The target is steroid Delta-isomerase from Mycobacteriales.

Target sequence: MTVEQGTLSEKINATVDAYVEYLTSGTAEQIADLYATDATVEDPIGADLRTTREELIEFYSIITGMDERSATLKWRKVAGDTAVFEFTLVTGTSGMKFEITPIDIMVFDADGKVTSMRAVWEQSDLKQL

Starting binder sequence: GLTPGQRAAFESEAVWLAIILGKAKKALQKLIDAGDDGPDYIKARAHVKFVRRLLEKVQRKLQ

Modelled complex:
Amino acid sequence: MTVEQGTLSEKINATVDAYVEYLTSGTAEQIADLYATDATVEDPIGADLRTTREELIEFYSIITGMDERSATLKWRKVAGDTAVFEFTLVTGTSGMKFEITPIDIMVFDADGKVTSMRAVWEQSDLKQL
Amino acid sequence: GLTPGQRAAFESEAVWLAIILGKAKKALQKLIDAGDDGPDYIKARAHVKFVRRLLEKVQRKLQ
């Protein structure tokens, strides 16, 4: 494993990959582990901040408790300590599926842990499949 | 009072949670129909209760 090209960038890309993977098949605890202590989650933009590990696990348990889920990364841009990325989240039960494509803005610490996440989406972004 | 941005966010969150709740209820009903009363049933029931409580909390903010 080499770290010669953008060690922070490699950590950030790995964290974004893990985040999307865990939304598909991980646990709420695994997702929360990607966050730094005292990180904040604003999802959607304008909603109340979540600021504790318990709140993050609670939030992500909404999705990880679904029997069918799939998250697919559409694009990402990484610069400095920041990633902006869009992914498609499909959730549902046999034959009844629903899709959302949020754009997330994540800021990272030097260890590649998320310190701030702001998810850009509104109800008009929700699609029944 | 809520700012317009906060109201829009809570409205979006409520719509999303309502959709999730509907799907969670269907997942639970499948387990009930199959006679499953084990760990999957217990988790699905808890998930429905949990999502319902979150939805009610957001709806109260919009009143």

All structures and effects on binding described here are computed predictions, and none has been tested by experiment.

## Variant 1: A9G and K23L

Problem: The starting binder is the first template. Do A9G and K23L leave the target more firmly bound in the prediction?

Solution: Yes, far more firmly, and this variant becomes the template. On the binder's first helix, Lys23 lies against target Met66, Lys97 and Phe98 and hydrogen-bonds to the Met96 backbone. Leu23 gives up that bond but fits among target Met66, Thr91, Gly92, Thr93, Met96 and Phe98, a largely nonpolar patch that plausibly prefers an uncharged side chain. Binder Ala9 rests on target Gly46 and Ala47, whereas Gly9 only grazes that loop. Neither change can be credited alone.

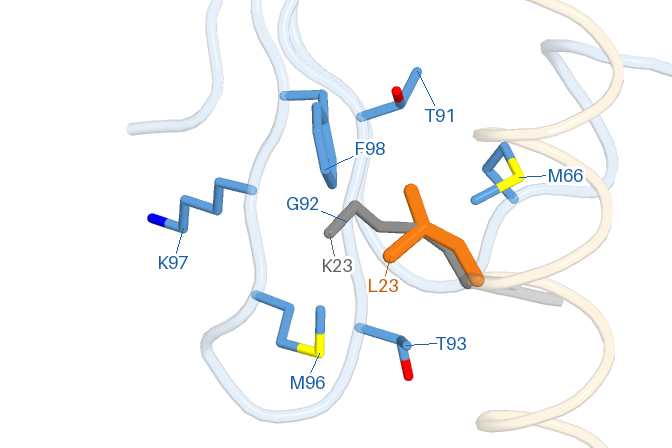
K23L, with the old side chain in gray, the new one in orange, and target residues including Met66, Met96 and Phe98 in blue. Only one of the repeated predictions is pictured each time, with dashes for its possible hydrogen bonds; the text counts only contacts that most of the models share.

## Variant 2: G9F and H47K

Problem: Judge the variant with G9F and H47K: does predicted binding drop?

Solution: Yes, it drops sharply, and the template stays. The variant cannot be placed reliably on the target, so only the old contacts offer clues. His47, on the binder's second helix, hydrogen-bonds to the backbone of target Ser61 and Ile62, a geometry lysine may not reproduce. Phenylalanine at binder position 9 may also crowd the target loop from Pro44 to Ala47.

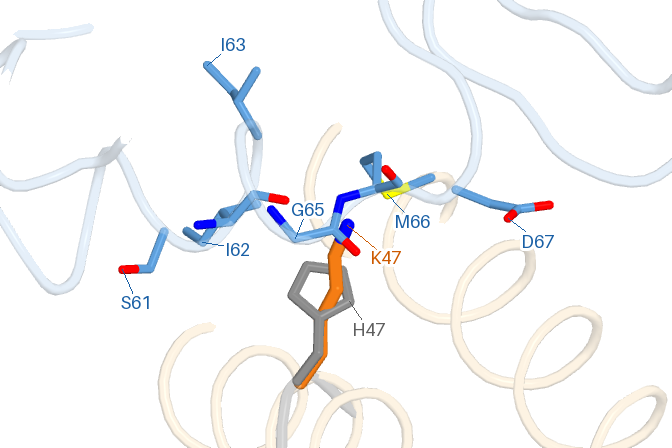
H47K laid onto the template's pose, near target Ser61, Ile62, Gly65 and Met66.

## Variant 3: V51F and R53Y

Problem: Are V51F and R53Y predicted to favour binding or disfavour it?

Solution: Neither, it seems, so they are not kept. Binder Phe51 retains valine's contact with target Ile62 and also reaches Met66. Binder Tyr53, however, only brushes target Glu58, with which Arg53 forms a salt bridge. Added packing may offset the lost charge pair.

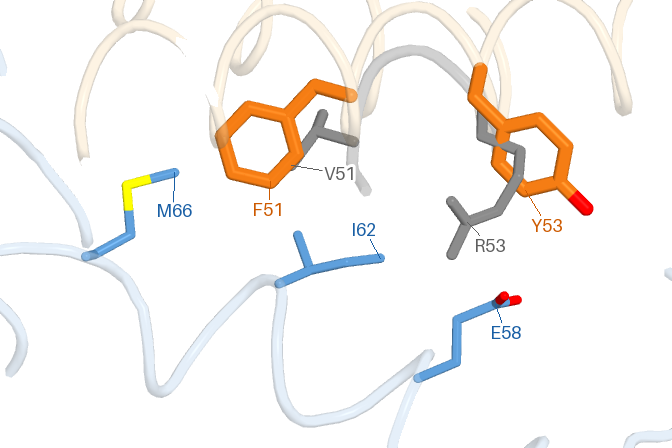
V51F and R53Y beside target Glu58, Ile62 and Met66.

## Variant 4: G9E and L17Y

Problem: Would you expect G9E and L17Y to give a firmer hold on the target?

Solution: No, the predicted hold is less firm, and the template stands. Unlike glycine, binder Glu9 presses on target Ile45 and brings a negative charge near target Glu122, which probably repels it. Binder Tyr17 keeps leucine's contact with target Ile62 and adds a hydrogen bond to Arg50, but its neighbour Trp16 loses target Phe59 and Ile62. Either change could be responsible.

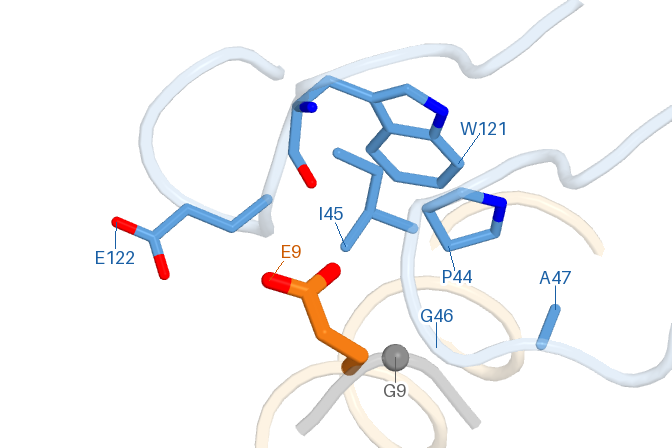
G9E with target Pro44 to Ala47, Trp121 and Glu122.

## Variant 5: K30R and K61Q

Problem: Consider K30R with K61Q: does modelled binding fall?

Solution: No, it holds steady, and the template is unchanged. Binder Arg30 preserves lysine's salt bridge to target Asp67 and adds hydrogen bonds to Thr93 and Ser94. Near the binder's C-terminus, neutral Gln61 loses the bridge that Lys61 makes to target Asp48. The effects may cancel, or both may be small.

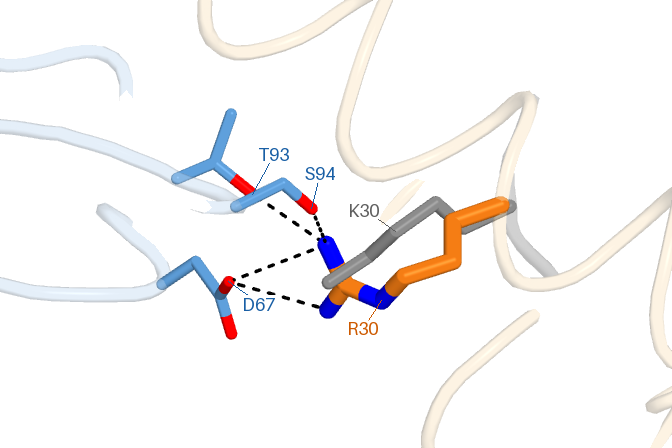
K30R beside target Asp67, Thr93 and Ser94.

## Variant 6: E13N and R53N

Problem: Do E13N and R53N help or hinder computed binding?

Solution: They hinder it greatly and are not carried forward. In the template, binder Glu13 touches target Pro44 and pairs with Arg50, while binder Arg53 pairs with target Glu58. Short, neutral asparagine can form neither salt bridge, so each helix probably loses an anchor. The modelled complex is too uncertain to show the new contacts.

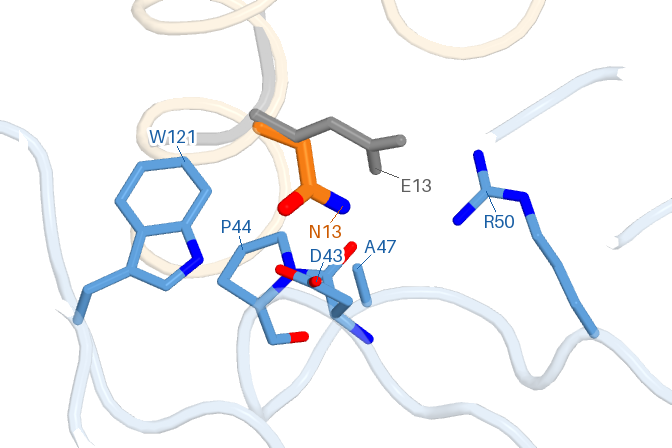
E13N laid onto the template's pose, near target Pro44, Arg50 and Trp121.

## Variant 7: L23M and F50L

Problem: Is the target predicted to be held more firmly with L23M and F50L?

Solution: Yes, more firmly, and this variant becomes the template. Binder Met23 touches the same target residues as Leu23. Binder Phe50 has no lasting contact in the previous template, whereas Leu50 settles against Glu58 and Ser61 on the target helix. The smaller leucine may fit that surface more easily, though the paired changes leave the credit unassigned.

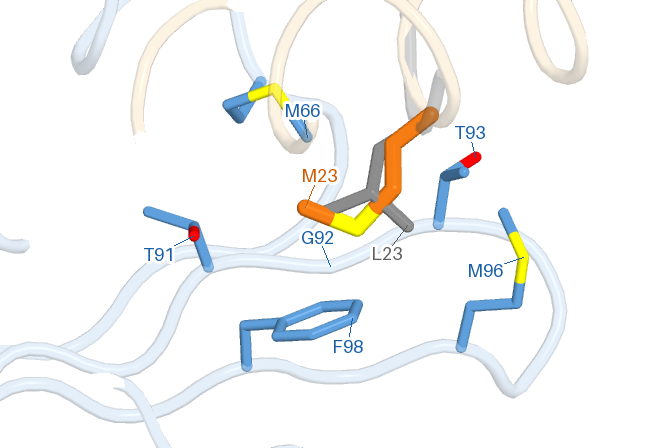
L23M among target Met66, Thr91, Gly92, Thr93, Met96 and Phe98.

## Variant 8: V15H and I20Y

Problem: Judge V15H with I20Y: is binding expected to weaken?

Solution: No, it stays about level, and neither change is kept. Binder His15 lies against target Gln123 and Leu126, as valine does. Binder Tyr20 retains isoleucine's contacts with target Ile62 and Met66, reaches Ile63 and hydrogen-bonds to Thr91. The added contacts bring no evident benefit.

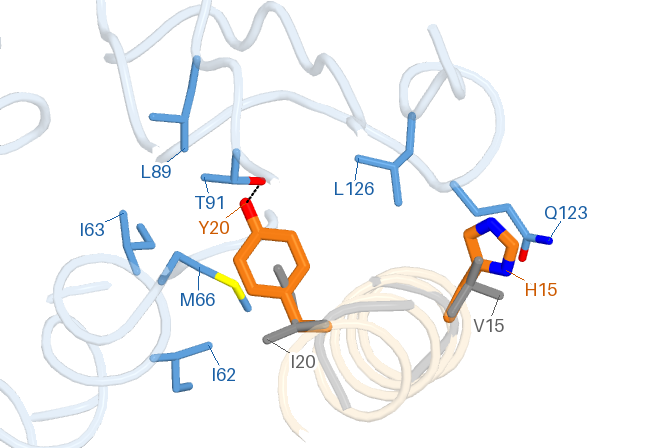
I20Y and V15H with target Ile62, Met66, Thr91, Gln123 and Leu126.

## Variant 9: Q6S and G9L

Problem: Do Q6S and G9L favour or disfavour binding in the prediction?

Solution: They disfavour it, so the template remains. Binder position 6 only skims target Gly46 as either glutamine or serine. Binder Leu9 presses against target Ile45, where glycine leaves room. Every variant with a large residue at position 9 has fared worse, which suggests crowding at this loop, although each carries another change too.

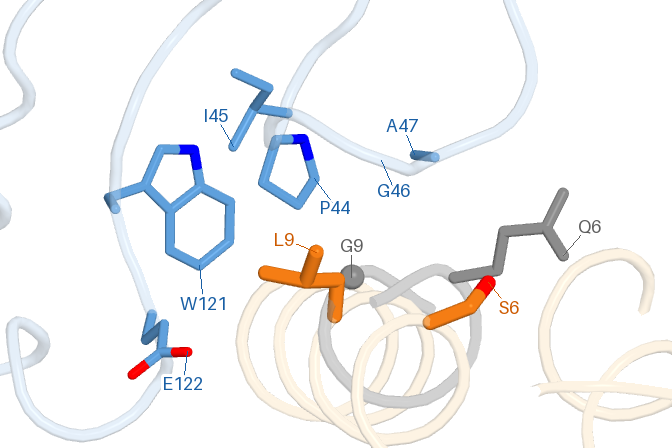
G9L and Q6S beside target Pro44, Ile45, Gly46 and Ala47.

## Variant 10: F10A and M23F

Problem: Do you expect F10A and M23F to tighten the binder's grip?

Solution: No, the modelled grip is about as firm, and the template stays. Binder Ala10 loses the contacts Phe10 makes with target Ala47 and Asp48. Binder Phe23 occupies much the same patch as methionine, trading target Thr91 for Lys97, while binder Trp16 and Ile20 gain contact with target Phe98. Either Phe10 contributes little or the new packing compensates.

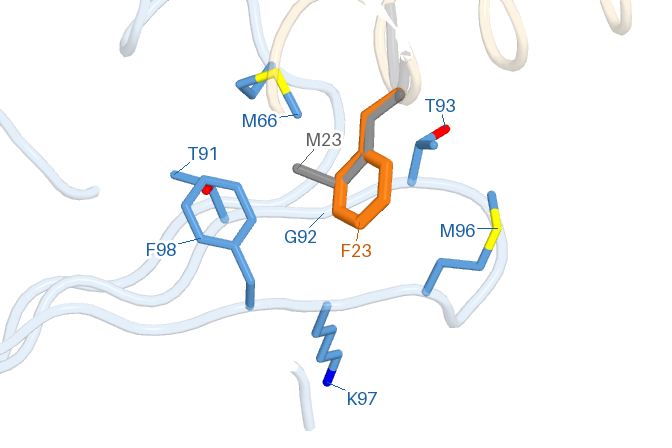
M23F among target Met66, Thr91, Met96, Lys97 and Phe98.

## Variant 11: H47N and R53L

Problem: Assess H47N with R53L: does computed binding drop?

Solution: Yes, it drops, and both changes are set aside. Binder His47 hydrogen-bonds to the backbone of target Ser61 and Ile62 and rests on Gly65 and Met66, but the shorter Asn47 maintains no contact. Binder Leu53 likewise loses arginine's salt bridge to target Glu58. The second helix thus gives up polar attachments to the target helix, a likely cause of the decline.

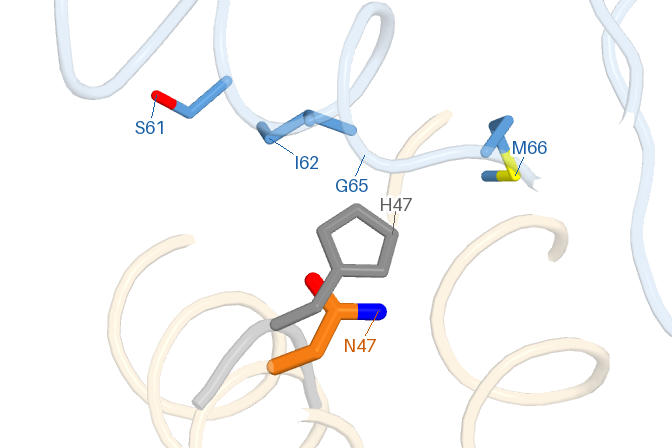
H47N beside target Ser61, Ile62, Gly65 and Met66.

## Variant 12: M23L and V51L

Problem: Are M23L and V51L expected to strengthen binding or weaken it?

Solution: Neither, apparently, and the template stands. Binder Leu23 covers methionine's patch except for target Thr91, which binder Ile20 now touches. Binder Leu51 meets target Ile62 just as valine does. Both sites seem to tolerate exchanges between similar nonpolar side chains.

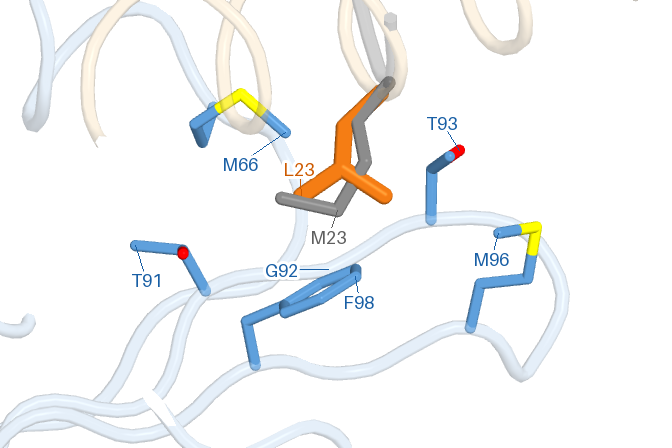
M23L with target Met66, Thr91, Thr93, Met96 and Phe98.

## Variant 13: E11H and S12Y

Problem: Do E11H and S12Y leave the target more firmly bound in the model?

Solution: No, just about as firmly, so neither is adopted. Binder His11 hydrogen-bonds to target Gln123, which Glu11 scarcely reaches. Binder Tyr12 still lies along target Trp121, Glu122 and Gln123 but lacks serine's bond to the Gln123 backbone. The bond gained may balance the bond lost.

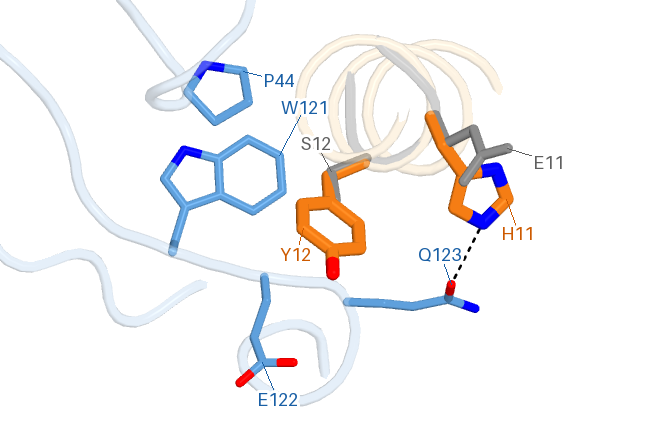
S12Y and E11H near target Trp121, Glu122 and Gln123.

## Variant 14: M23L and A27R

Problem: Judge M23L with A27R: does predicted binding decline?

Solution: No, it holds steady, and the template is retained. Binder Ala27 only grazes target Asp67 and Thr93, while Arg27 lies against both, reaches Met66 and hydrogen-bonds to the Gly65 backbone. Ordering a long, flexible side chain may cost what these contacts return. Binder Leu23 keeps methionine's partners, again suggesting that the two serve similarly.

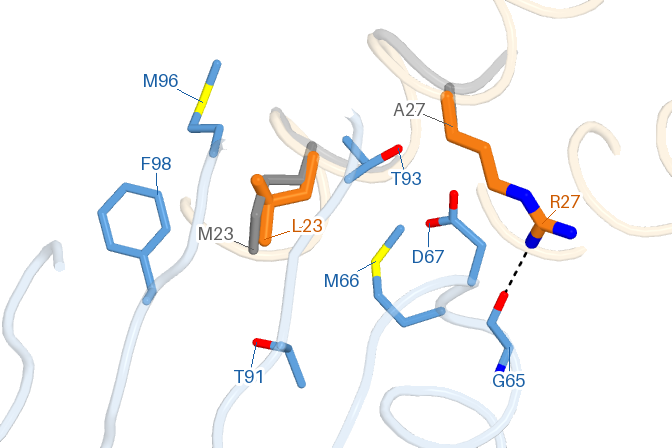
M23L and A27R with target Gly65, Met66, Asp67, Thr93 and Phe98.

## Variant 15: G9A and I20V

Problem: Do G9A and I20V favour modelled binding or disfavour it?

Solution: Neither, it seems, and the template stays. Binder Ala9 rests on target Gly46 and Ala47, which glycine only skims. Binder Val20 keeps target Ile62 but loses isoleucine's contact with Met66. A methyl group appears to fit at position 9, so the need there is probably for a small residue and not strictly for glycine.

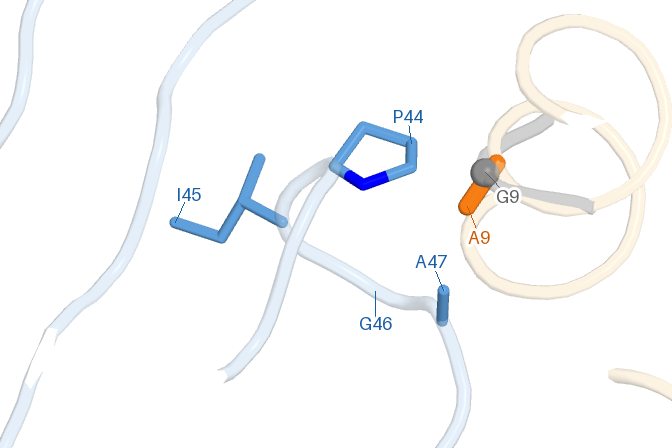
G9A beside target Pro44, Ile45, Gly46 and Ala47.

## Variant 16: L17W and A27S

Problem: Would you predict firmer binding from L17W and A27S?

Solution: No, computed binding is less firm, and neither change is kept. Binder Trp17 adds target Phe59 to leucine's contact with Ile62, but binder Trp16 loses both. Trp16 suffers the same loss in the Tyr17 variant, suggesting that an aromatic neighbour displaces it. Binder Ser27, like alanine, makes only glancing contact near target Thr93, though its effect is not isolated.

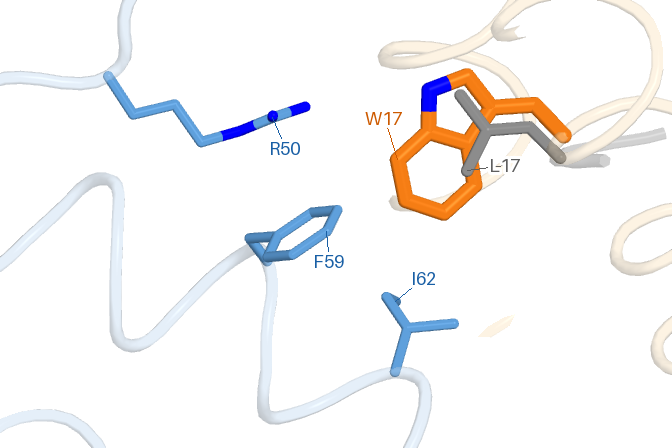
L17W with target Arg50, Phe59 and Ile62.

## Variant 17: Q6T and E13Y

Problem: Weigh up Q6T with E13Y: is binding predicted to fall?

Solution: No, it is about the same, and the template remains. Binder Tyr13 replaces glutamate's salt bridge to target Arg50 with a hydrogen bond, keeps Pro44 and reaches Phe59 and Ile62. A negative charge therefore seems dispensable if the side chain still engages Arg50 and adds packing. Binder Thr6, like glutamine, hardly meets target Gly46.

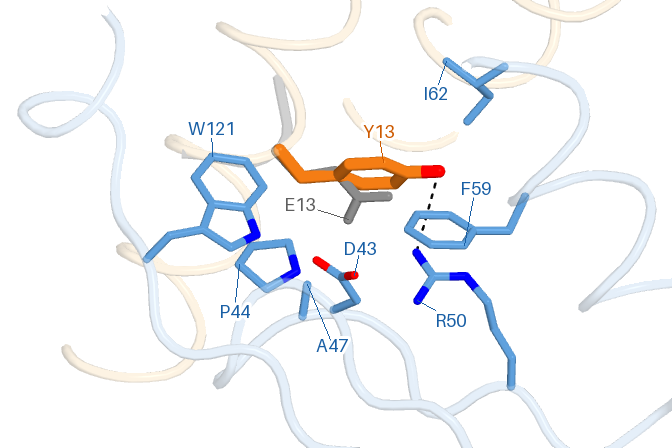
E13Y among target Pro44, Arg50, Phe59 and Ile62.

## Variant 18: E11I and I20F

Problem: Do E11I and I20F help or harm predicted binding?

Solution: Neither, apparently, so the template is unchanged. Binder position 11 stays at the fringe, brushing target Gln123. Binder Phe20 adds target Ile63 and Thr91 to isoleucine's contacts with Ile62 and Met66. As with tyrosine, a ring fits here without a clear advantage.

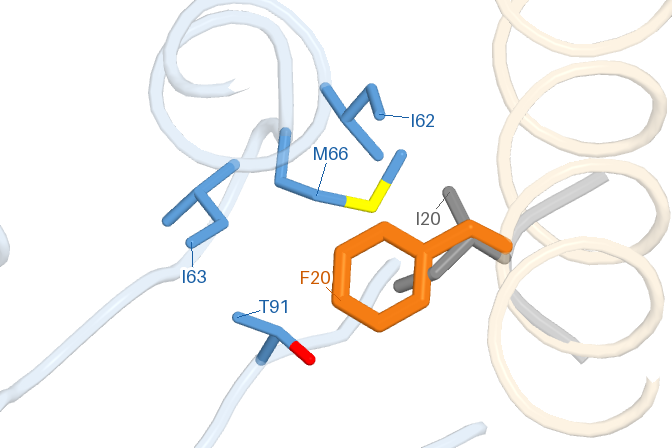
I20F beside target Ile62, Ile63, Met66 and Thr91.

## Variant 19: S12Q and I20E

Problem: Is the target expected to be bound more firmly with S12Q and I20E?

Solution: No, about as firmly, and neither change is kept. Binder Gln12 preserves serine's contacts, including the hydrogen bond to the backbone of target Gln123. Binder Glu20 lies against target Ile62 and Met66, as isoleucine does, and hydrogen-bonds to Thr91. That polar partner may make a charge tolerable beside a nonpolar surface.

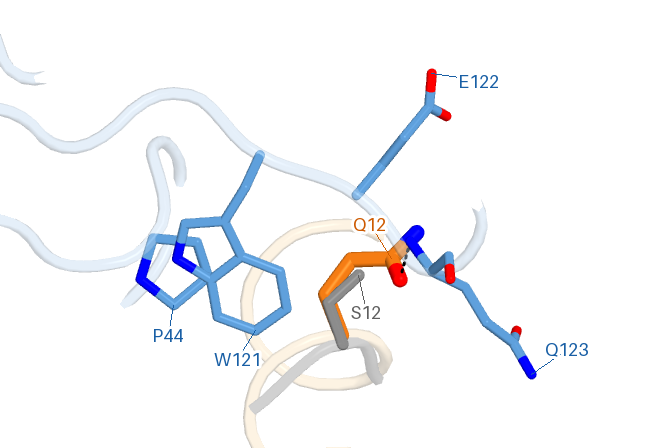
S12Q near target Pro44, Trp121, Glu122 and Gln123.

## What the target wants from a binder

Variant 7 is the best design overall, with far better predicted binding than the starting binder, from which it differs by A9G, K23M and F50L.

Its sequence: GLTPGQRAGFESEAVWLAIILGMAKKALQKLIDAGDDGPDYIKARAHVKLVRRLLEKVQRKLQ

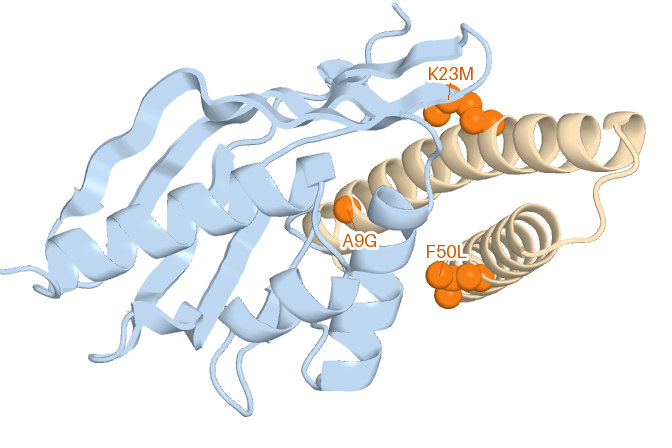
The whole final complex, with the target in pale blue, the binder in pale orange and the changes A9G, K23M and F50L as orange spheres.

The predictions favour a nonpolar face on the binder's first helix. Trp16, Leu17 and Ile20 gather around target Ile62, Val15 meets target Leu126, and Ile19 meets target Phe98. At binder position 23, methionine, leucine and phenylalanine all appear to suit the patch around target Met66, Met96 and Phe98. On the second helix, Val51 and Leu54 also cover target Ile62, with Leu50 against target Glu58 and Ser61.

Around this core, the predictions favour polar anchors: binder Glu13 or Tyr13 reaching target Arg50, binder His47 bonding to the backbone of target Ser61 and Ile62, and binder Arg53 pairing with target Glu58, although one variant loses that pair without evident cost.

They argue against large residues at binder position 9, where glycine or alanine fits, against aromatic residues at 17, and against removing polar anchors together. Binder positions 12 and 20 accept varied side chains, but extra contacts there bring no predicted gain. Because every variant pairs two changes, these preferences for single positions remain inferences.